# Replacements in a minibinder against a LAGLIDADG homing endonuclease

The target is a bacterial homing endonuclease LAGLIDADG domain-containing protein.

Target sequence: MKNISSEQKSYLAGFLDGDGSIYVRLKPNITYKFGYQMIAYVAFFQSAKHREEFERVCKLIPFGMMRIRKDGILEYTISRQEEIIEFLLQIKNYLVMKKPQAELVLEVMKLRKDIQTQKDFNVLMNKIDQFRELNYSKKRKIREPVETIC

Starting binder: SEEEEKKDKKTLKALAKALKEALKEVEEEEYDDEIERRLDKEDLKESLAAVKDLQKNGGDAEKVIIFLKAVVREYMGEEALEARFG

Modelled complex:
């Protein structure tokens, strides 16, 4: 994304805030060292009625993949971790609504690179759980605060 | 042993039921985006296929059952897992 202006970054951030999604989770997978595969994406959505306009916007992003849903919605998805990092680093300071999600994903990506022990992985897992609560994914049991005894 | 196979059969049946319930919830719940719903459906369908494969072909069920319980925990929560499997 080296050739885009601040105005273009601000536009992409506004589009992500309004019609996009930032996502990360752990998928149980027996073939992975700690029993989980990390899955992440950044996505943009638009009606196929505006395909030409949407394609012009997506050309600002040198990576990612487009697909068309059966219901007539275009999905443009960035799912490679290094590309998600590059994209979010460029636009995070222009985000308003999804800035917390972008910052958490970047932190998760950094933690992932340095995992060596189960303890390291547990830190990553806790961060991903924080992210999923921001996105209203699934109801989770609320833990009691630890601060009640002193 | 015959008792271990019997226990595994009961556990696999309960796992299949739980995964089908989770899949129904994914279809009915409000999602932030349809990519997330699609990924959850794929995960649950793969897990259900793994249960059916063990039911049909057998094999070393212990590790796969542990992972299938982790899938149930991910989609239905810890209380639902405990209620179904102890």
């Amino acid at each position: 994304m080296k050739n885009i202006s601040s105005e273009q970054k601000s536009y992409l951030a506004g589009f992500l805030d309004g019609d996009g999604s930032i996502y990360v989770r752990l998928k149980p997978n027996i073939t992975y060292k700690f029993g989980y595969q990390m899955i992440a994406y950044v996505a943009f959505f638009q009606s196929a009625k505006h395909r030409e306009e949407f394609e012009r916007v997506c050309k600002l992003i040198p990576f990612g993949m487009m697909r068309i849903r059966k219901d007539g919605i275009l999905e443009y998805t960035i799912s490679r971790q290094e590309e998600i990092i590059e994209f979010l680093l460029q636009i995070k300071n222009y985000l308003v609504m999804k800035k917390p999600q972008a910052e958490l994903v970047l932190e998760v990506m950094k933690l992932r690179k340095d995992i060596q022990t189960q303890k390291d992985f547990n830190v990553l897992m806790n961060k991903i759980d924080q992210f999923r609560e921001l996105n209203y994914s699934k109801k989770r049991k609320i833990r009691e605060p630890v601060e009640t005894i002193c | 042993s015959e008792e271990e196979e019997k226990k595994d059969k009961k556990t696999l049946k309960a796992l299949a039921k739980a995964l089908k319930e989770a899949l129904k919830e994914v279809e009915e719940e409000e999602y932030d985006d349809e990519i997330e719903r699609r990924l959850d459906k794929e995960d649950l369908k793969e897990s259900l296929a793994a249960v059916k494969d063990l039911q049909k072909n057998g094999g070393d069920a212990e590790k796969v059952i542990i992972f299938l319980k982790a899938v149930v925990r991910e989609y239905m929560g810890e209380e639902a897992l405990e209620a179904r499997f102890g």

All structures, and all verdicts on whether a replacement helps, harms or maintains binding, are computed rather than measured.

Round 1. The binder takes p.Asp33Ser and p.Ile35Gln and ranks far worse than the starting design. Its loop residue Asp33 normally hydrogen-bonds to target Ser21 and Tyr41, while its Ile35, in helix 2, lies against target Tyr41, Phe45 and Glu75. The variant cannot be placed reliably. Shortening the hydrogen-bonding side chain, making its hydrophobic neighbour polar, or both may undermine the fit to these strands.

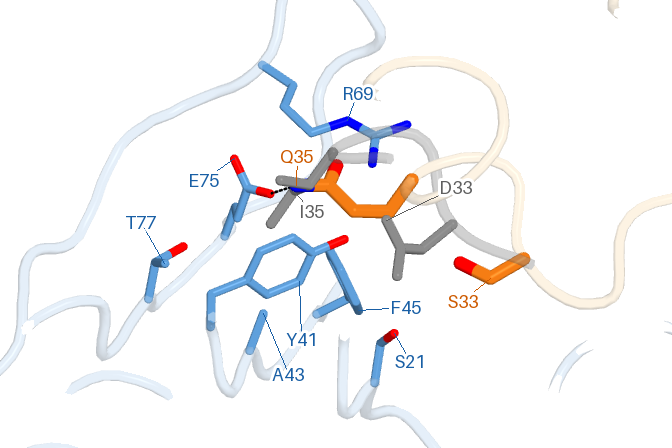
Replacements p.Asp33Ser and p.Ile35Gln near target Ser21, Tyr41 and Phe45, with old side chains gray, new ones orange and target residues blue. Only one of the repeated predictions is pictured each time, with dashes for its possible hydrogen bonds; the discussion ignores those that don't recur across predictions.

Round 2. With p.Glu29Gly and p.Val71Leu, the design ranks worse. Binder position 29 has no stable contact either way. In helix 3, Val71 rests on target Pro28, but leucine only grazes it and the binder shifts. The larger side chain may fit poorly, though glycine could also loosen the binder's loop.

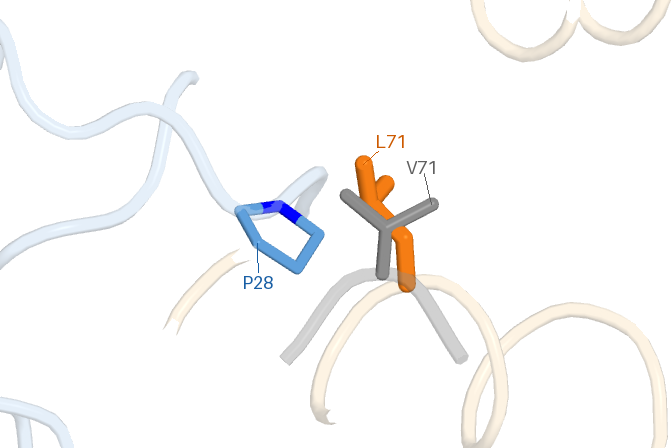
Replacement p.Val71Leu beside target Pro28.

Round 3. Combining p.Ile35Met and p.Arg38Tyr ranks far worse. Binder Arg38 lies against target Arg67, despite their like charges, and forms a salt bridge with target Glu75. Tyrosine cannot supply that charge, and methionine is more flexible than the branched isoleucine it replaces. No dependable binding mode emerges, so neither explanation can be singled out.

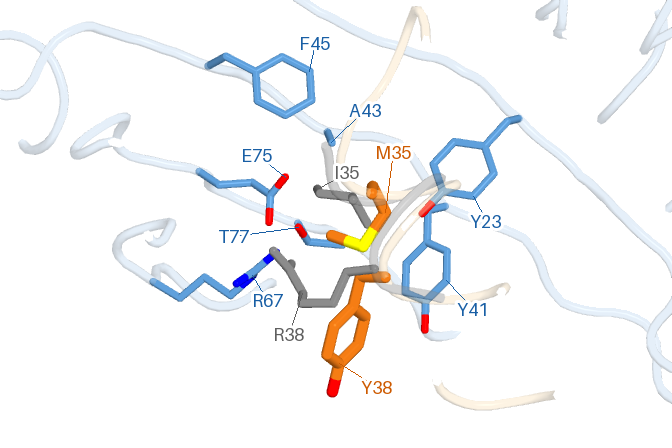
Replacements p.Ile35Met and p.Arg38Tyr with target Tyr41, Phe45, Arg67 and Glu75.

Round 4. The set p.Ile35Arg, p.Glu36Val and p.Arg38Trp also ranks far worse. Besides positions 35 and 38, it alters binder Glu36, which leans on target Tyr23 and has a backbone hydrogen bond with target Tyr41. Again the placement is uncertain. The start of helix 2 appears sensitive, although every failure to dock so far shares the loss of binder Ile35.

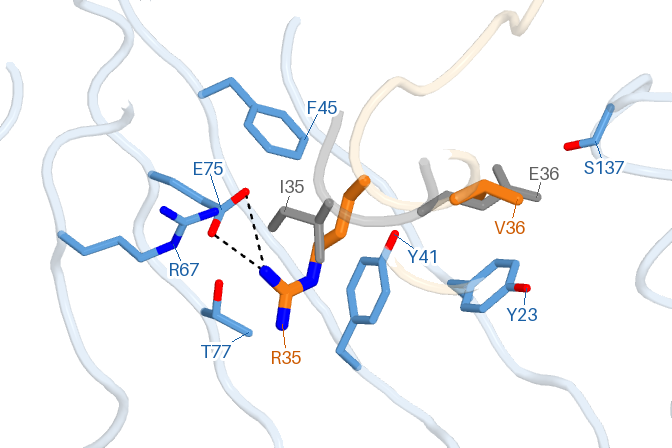
Replacements p.Ile35Arg and p.Glu36Val among target Tyr23, Tyr41 and Phe45.

Round 5. Together, p.Phe67Asn, p.Tyr75Asp and p.Glu79Lys rank worse. Binder Phe67 covers target Pro28, Asn29, Ile30 and Gly35; asparagine keeps the Ile30 contact and hydrogen-bonds to the backbone of Asn29 and Ile30. Binder position 75 exchanges a hydrogen bond to target Arg25 for a salt bridge, and position 79 has no lasting contact. The new polar bonds may not repay the lost aromatic surface.

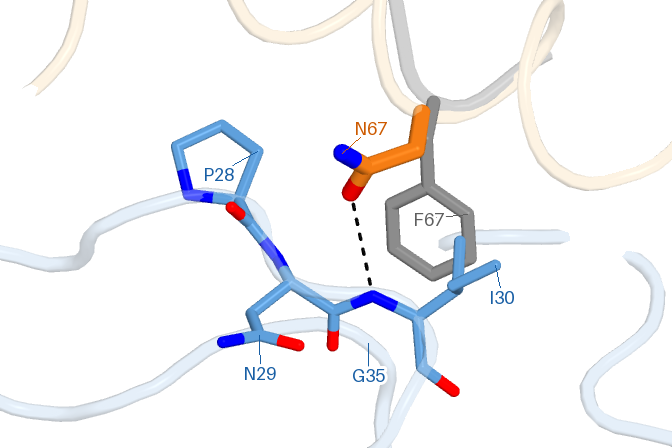
Replacement p.Phe67Asn against target Pro28, Asn29, Ile30 and Gly35.

Round 6. With p.Asp8Tyr, p.Asp43Ser and p.Val71Ala, the binder ranks far better and becomes the working design. Its Asp43 paired with target Arg25 and touched Lys27; in a shifted pose, Ser43 hydrogen-bonds to target Asn29 and Gln37. Binder position 71 moves from target Pro28 to Val146, while position 8 remains without a stable partner. Helix 1 now engages, its Ala14 and Leu15 meeting target Ile149 and its Ala18 meeting target Pro145, although binder Asp33 and Glu36 lose some strand contacts. The smaller side chains at 43 and 71 may permit this seating, but their effects are not separated.

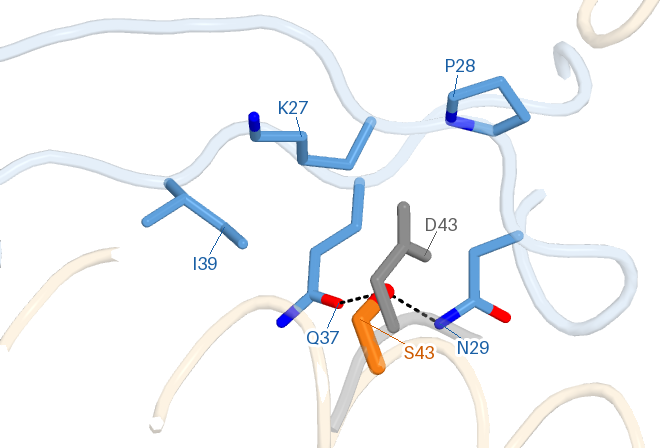
Replacement p.Asp43Ser near target Lys27, Asn29 and Gln37, with the old binder overlaid on the new pose.

Round 7. Adding p.Ala14Ile and p.Glu29Asp ranks far worse than the new working design. There, binder Ala14 touches target Ile149 and binder Glu29 now pairs with target Arg143. Neither replacement holds a contact, and helix 1 loses other partners as the binder moves. Isoleucine may be too bulky, or aspartate too short to reach the arginine.

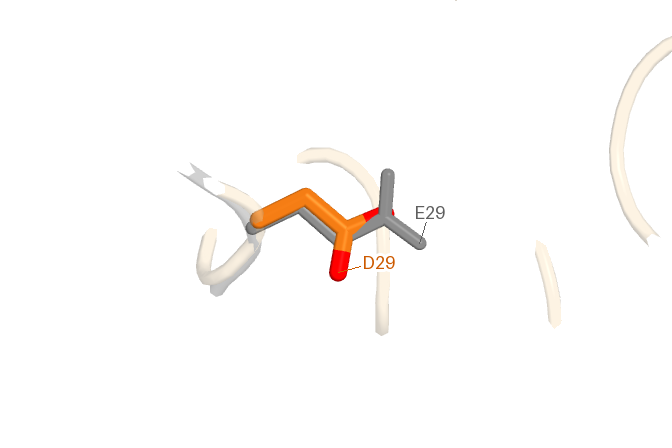
Replacement p.Glu29Asp, with the old binder overlaid on the new pose and no target residue near enough to draw.

Round 8. A variant carrying p.Leu39Asp, p.Asp40Lys and p.Ala70Phe ranks far worse. Binder position 39 gives up hydrophobic contact with target Ile39 and Tyr41 for a salt bridge to target Arg25. Position 40 loses its bridge to target Lys27, and the new lysine lies against the similarly charged Arg25. Binder Ala70 nestles against target Pro28, Gly35 and Tyr36, whereas phenylalanine ends up on target Ile149 in a shifted pose, suggesting that the original niche cannot take a ring.

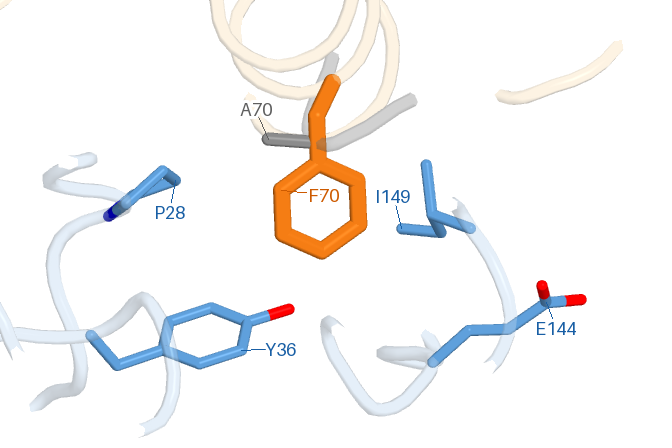
Replacement p.Ala70Phe with target Pro28, Tyr36 and Ile149, the old binder superimposed on the new pose.

Round 9. The design ranks worse with p.Glu25Asp, p.Arg38Glu and p.Ile66Leu. Binder positions 25 and 29 both lose their salt bridges to target Arg143. Binder Glu38 might seem suited to target Arg67, but it scarcely reaches that residue and forfeits the bridge to target Glu75. Binder position 66 still contacts target Phe34, so the lost charge pairs are the likelier cause.

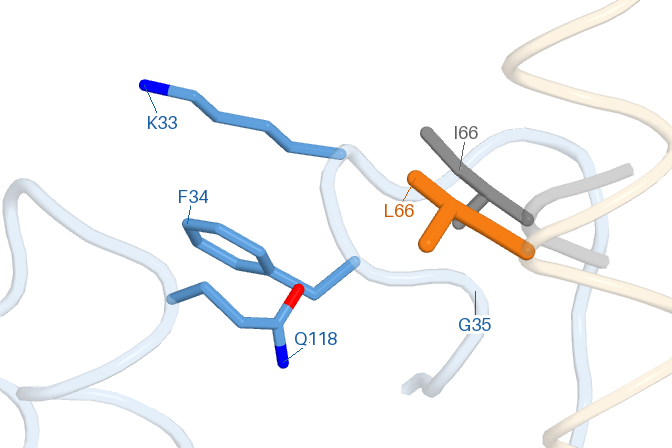
Replacement p.Ile66Leu beside target Lys33, Phe34 and Gly35.

Round 10. Introducing p.Arg38Leu, p.Glu46Asp and p.Ser47Ala gives a worse rank. In the working design, binder Glu46 and Ser47 both hydrogen-bond to target Asn29; the glutamate also touches target Thr31, and the serine bonds to the backbone of target Ile30. None of the three new residues keeps a stable contact, and helix 1 loses its packing as the pose shifts. These polar groups along helix 2 probably help set the orientation.

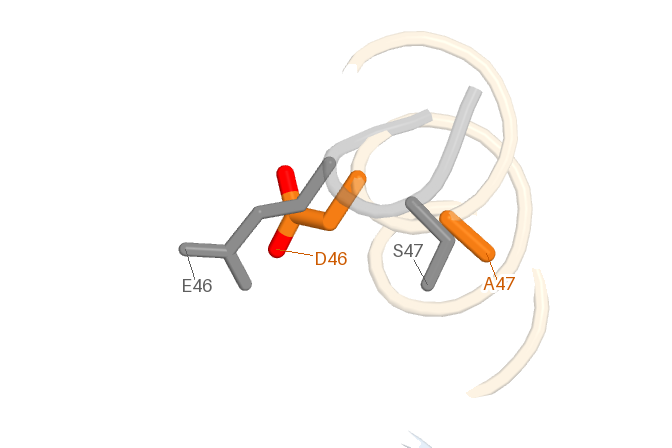
Replacements p.Glu46Asp and p.Ser47Ala, with the old binder overlaid on the new pose and no target residue in drawing range.

Round 11. The pair p.Val26Glu and p.Arg73Ile ranks far worse. Binder position 26 is marginal in both forms, brushing target Arg143 before and Lys138 after. Binder Arg73, however, lies along target Met125 and pairs with target Asp129, despite the target's nearby Arg140. Isoleucine merely grazes target Ile142, and helix 1 loses its packing. Arginine's reach and charge are plausibly the greater loss.

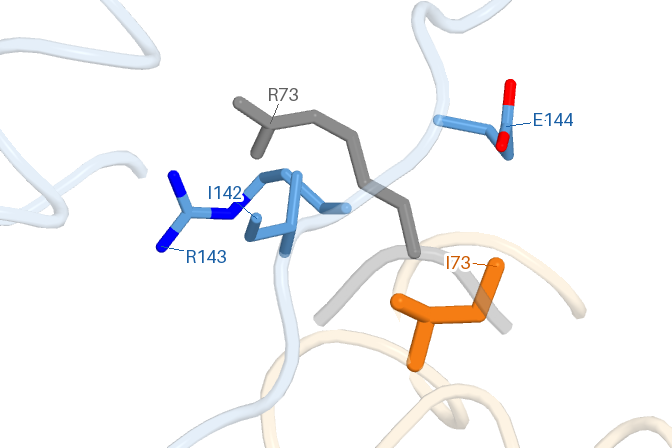
Replacement p.Arg73Ile near target Ile142, Arg143 and Glu144, the old binder superimposed on the new pose.

Round 12. After p.Ser43Trp and p.Ile66Gln, the rank is far worse. Binder Trp43 contacts target Lys27 and Pro28 and bonds to the Pro28 backbone, in place of serine's bonds to target Asn29 and Gln37. Binder Gln66 loses isoleucine's hold on target Phe34. Either bulk at 43 or polarity at 66 could drive the accompanying shift.

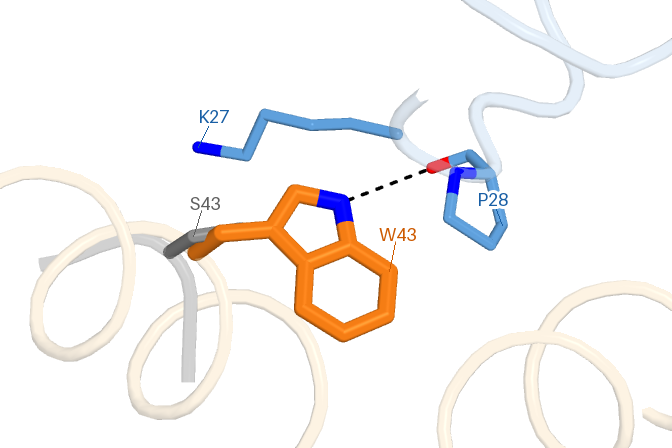
Replacement p.Ser43Trp by target Lys27 and Pro28, with the old binder overlaid on the new pose.

Round 13. The pair p.Asp40Tyr and p.Glu74Val ranks better, and both join the working design. Binder position 40 loses its bridge to target Lys27, and tyrosine only brushes target Arg25. Binder position 74 gives up bridges to target Arg132 and Arg140, but valine keeps the contact with target Pro28 and adds Tyr36, a surface that may suit a small hydrophobe. Helix 1 loses its packing while binder Asp33 and Glu36 regain their strand contacts. A similar exchange occurs in rounds 7 and 8, so it cannot alone explain the gain.

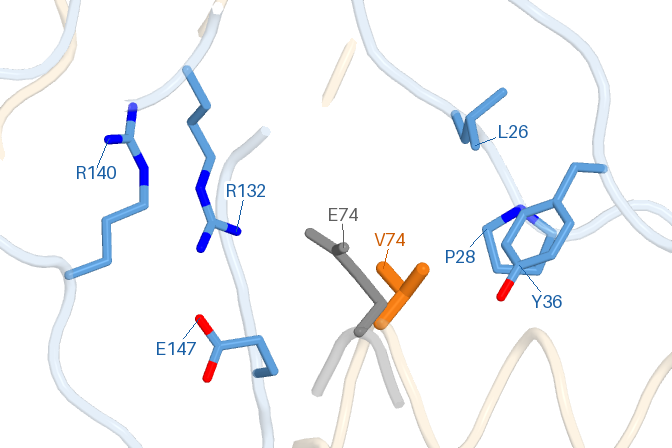
Replacement p.Glu74Val among target Pro28, Tyr36, Arg132 and Arg140.

Round 14. On this background, p.Glu29Asp, p.Tyr40Phe and p.Met76Gln rank worse. Binder Asp29 again fails to bridge to target Arg143, and binder Gln76 loses methionine's contact with target Pro145. Binder Phe40 settles on target Lys27 as the pose shifts. New salt bridges from binder Asp32 and Glu36 to target Arg25 and Lys27 apparently do not compensate.

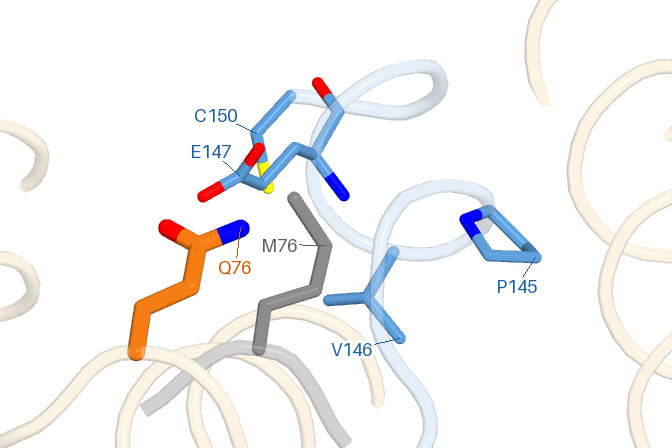
Replacement p.Met76Gln near target Pro145, Val146 and Glu147.

Round 15. With p.Glu34Asn, p.Glu36Pro and p.Tyr40His, the design ranks far worse. Binder position 34 nearly loses target Arg69. Position 36 leaves target Tyr23, Tyr41 and Arg140 for Ile149, and binder His40 lands on target Pro145. Binder Asp33 also loses its strand contacts. Proline lacks both glutamate's charge and a backbone amide hydrogen, which could help explain the displacement.

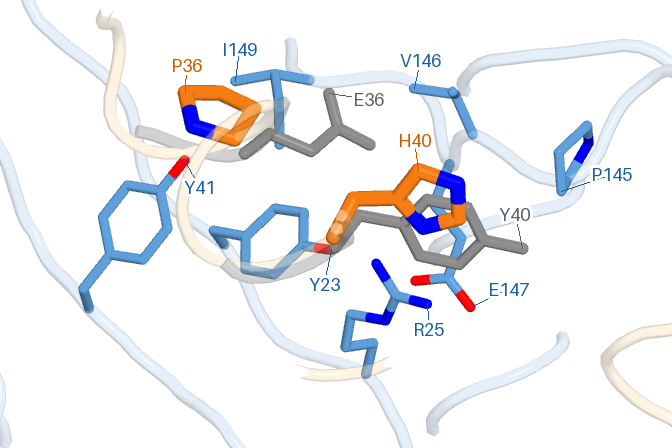
Replacements p.Glu36Pro and p.Tyr40His with target Tyr23, Tyr41, Pro145 and Ile149.

Round 16. Making p.Arg38Asn and p.Val74Ile yields a far worse rank. Binder Asn38 loses the bridge to target Glu75 and hardly meets target Arg67. In the shifted complex, binder Ile74 contacts target Ile30 instead of Pro28 and Tyr36. One extra carbon may overfill valine's site, but the missing arginine could equally be responsible.

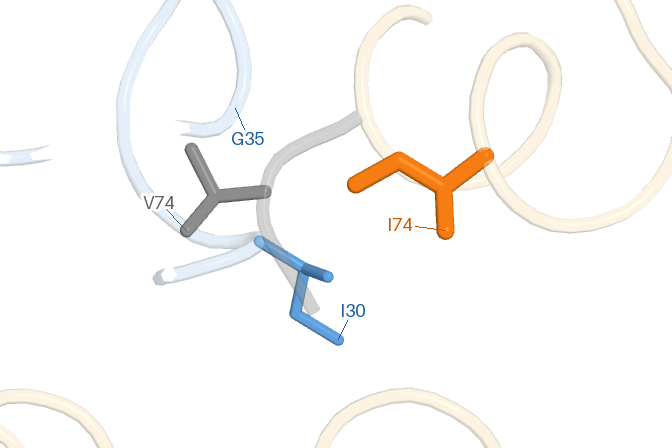
Replacement p.Val74Ile near target Ile30 and Gly35, the old binder superimposed on the new pose.

Round 17. The combination p.Glu34Val, p.Leu54Phe and p.Tyr75Gln ranks worse. Binder positions 34 and 54 keep their respective partners, target Arg69 and Ile30, while binder Gln75 loses tyrosine's contact with target Pro28. That missing ring is a plausible cause, though contacts with target Phe45, Arg67 and Arg25 also disappear elsewhere.

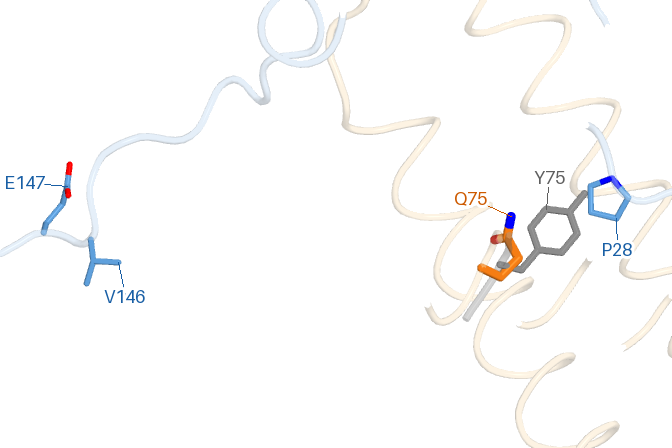
Replacement p.Tyr75Gln with target Pro28, Val146 and Glu147.

Round 18. A binder bearing p.Glu46Asn and p.Ala70Met ranks far worse. Its Asn46 loses the salt bridge that glutamate now makes to target Lys27. Its Met70 lies along target Ile30 to Lys33, away from alanine's niche, and the binder docks differently. As in round 8, a large residue at 70 may simply not fit.

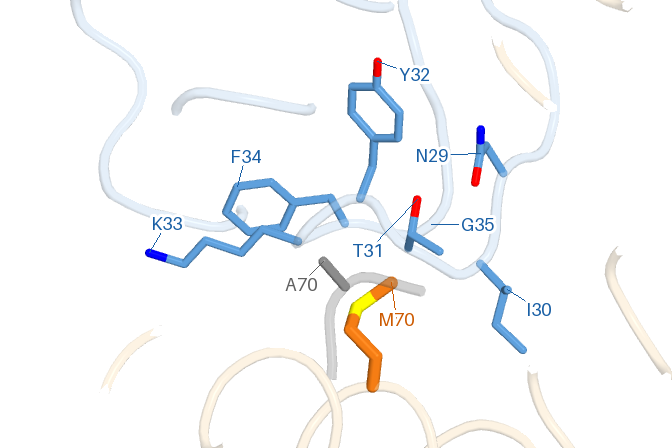
Replacement p.Ala70Met along target Asn29 to Gly35, with the old binder overlaid on the new pose.

The best design is that of round 13, carrying p.Asp8Tyr, p.Asp40Tyr, p.Asp43Ser, p.Val71Ala and p.Glu74Val. It ranks far better than the start, and its interface is predicted with confidence.

Final binder: SEEEEKKYKKTLKALAKALKEALKEVEEEEYDDEIERRLYKESLKESLAAVKDLQKNGGDAEKVIIFLKAAVRVYMGEEALEARFG

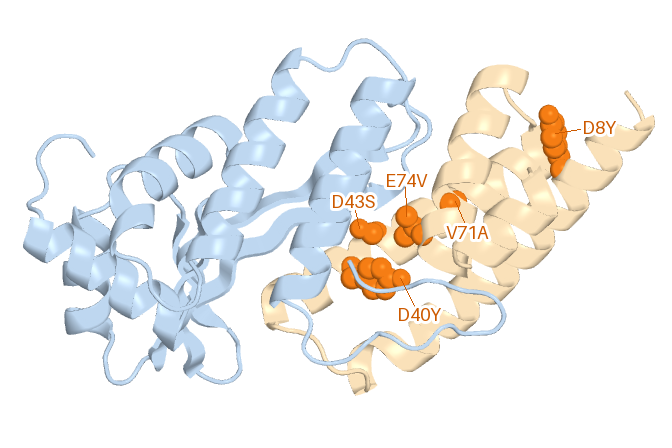
The final complex, with the target pale blue, the binder pale orange and side chains that differ from the start as orange spheres.

The predictions favor a binder that holds two main patches. On the target's strands, they favor binder Asp33 hydrogen-bonding to target Ser21 and Tyr41, and hydrophobic binder Ile35 and Leu39 over that same tyrosine, with Ile35 also covering target Phe45. Alongside, binder Glu36 meets target Tyr23 and Arg140, and binder Arg38 pairs with target Glu75. Around target Pro28 to Tyr36, they favor a compact nonpolar face of binder Ala70, Ala71 and Val74, bordered by the larger Ile66, Phe67 and Tyr75, with a small polar Ser43 nearby.

At the edges, the models prefer long charged side chains: binder Glu25 and Glu29 for target Arg143, binder Glu46 for target Lys27, and binder Arg73 for target Asp129. Binder Met76 adds nonpolar contact with target Pro145. They disfavor bulk at binder positions 43, 70 and 71, shortened acids, proline at 36, polar replacements of the hydrophobic contacts, and the loss of Ile35 or Arg38. Because every round changes several residues, each preference is an inference from combinations.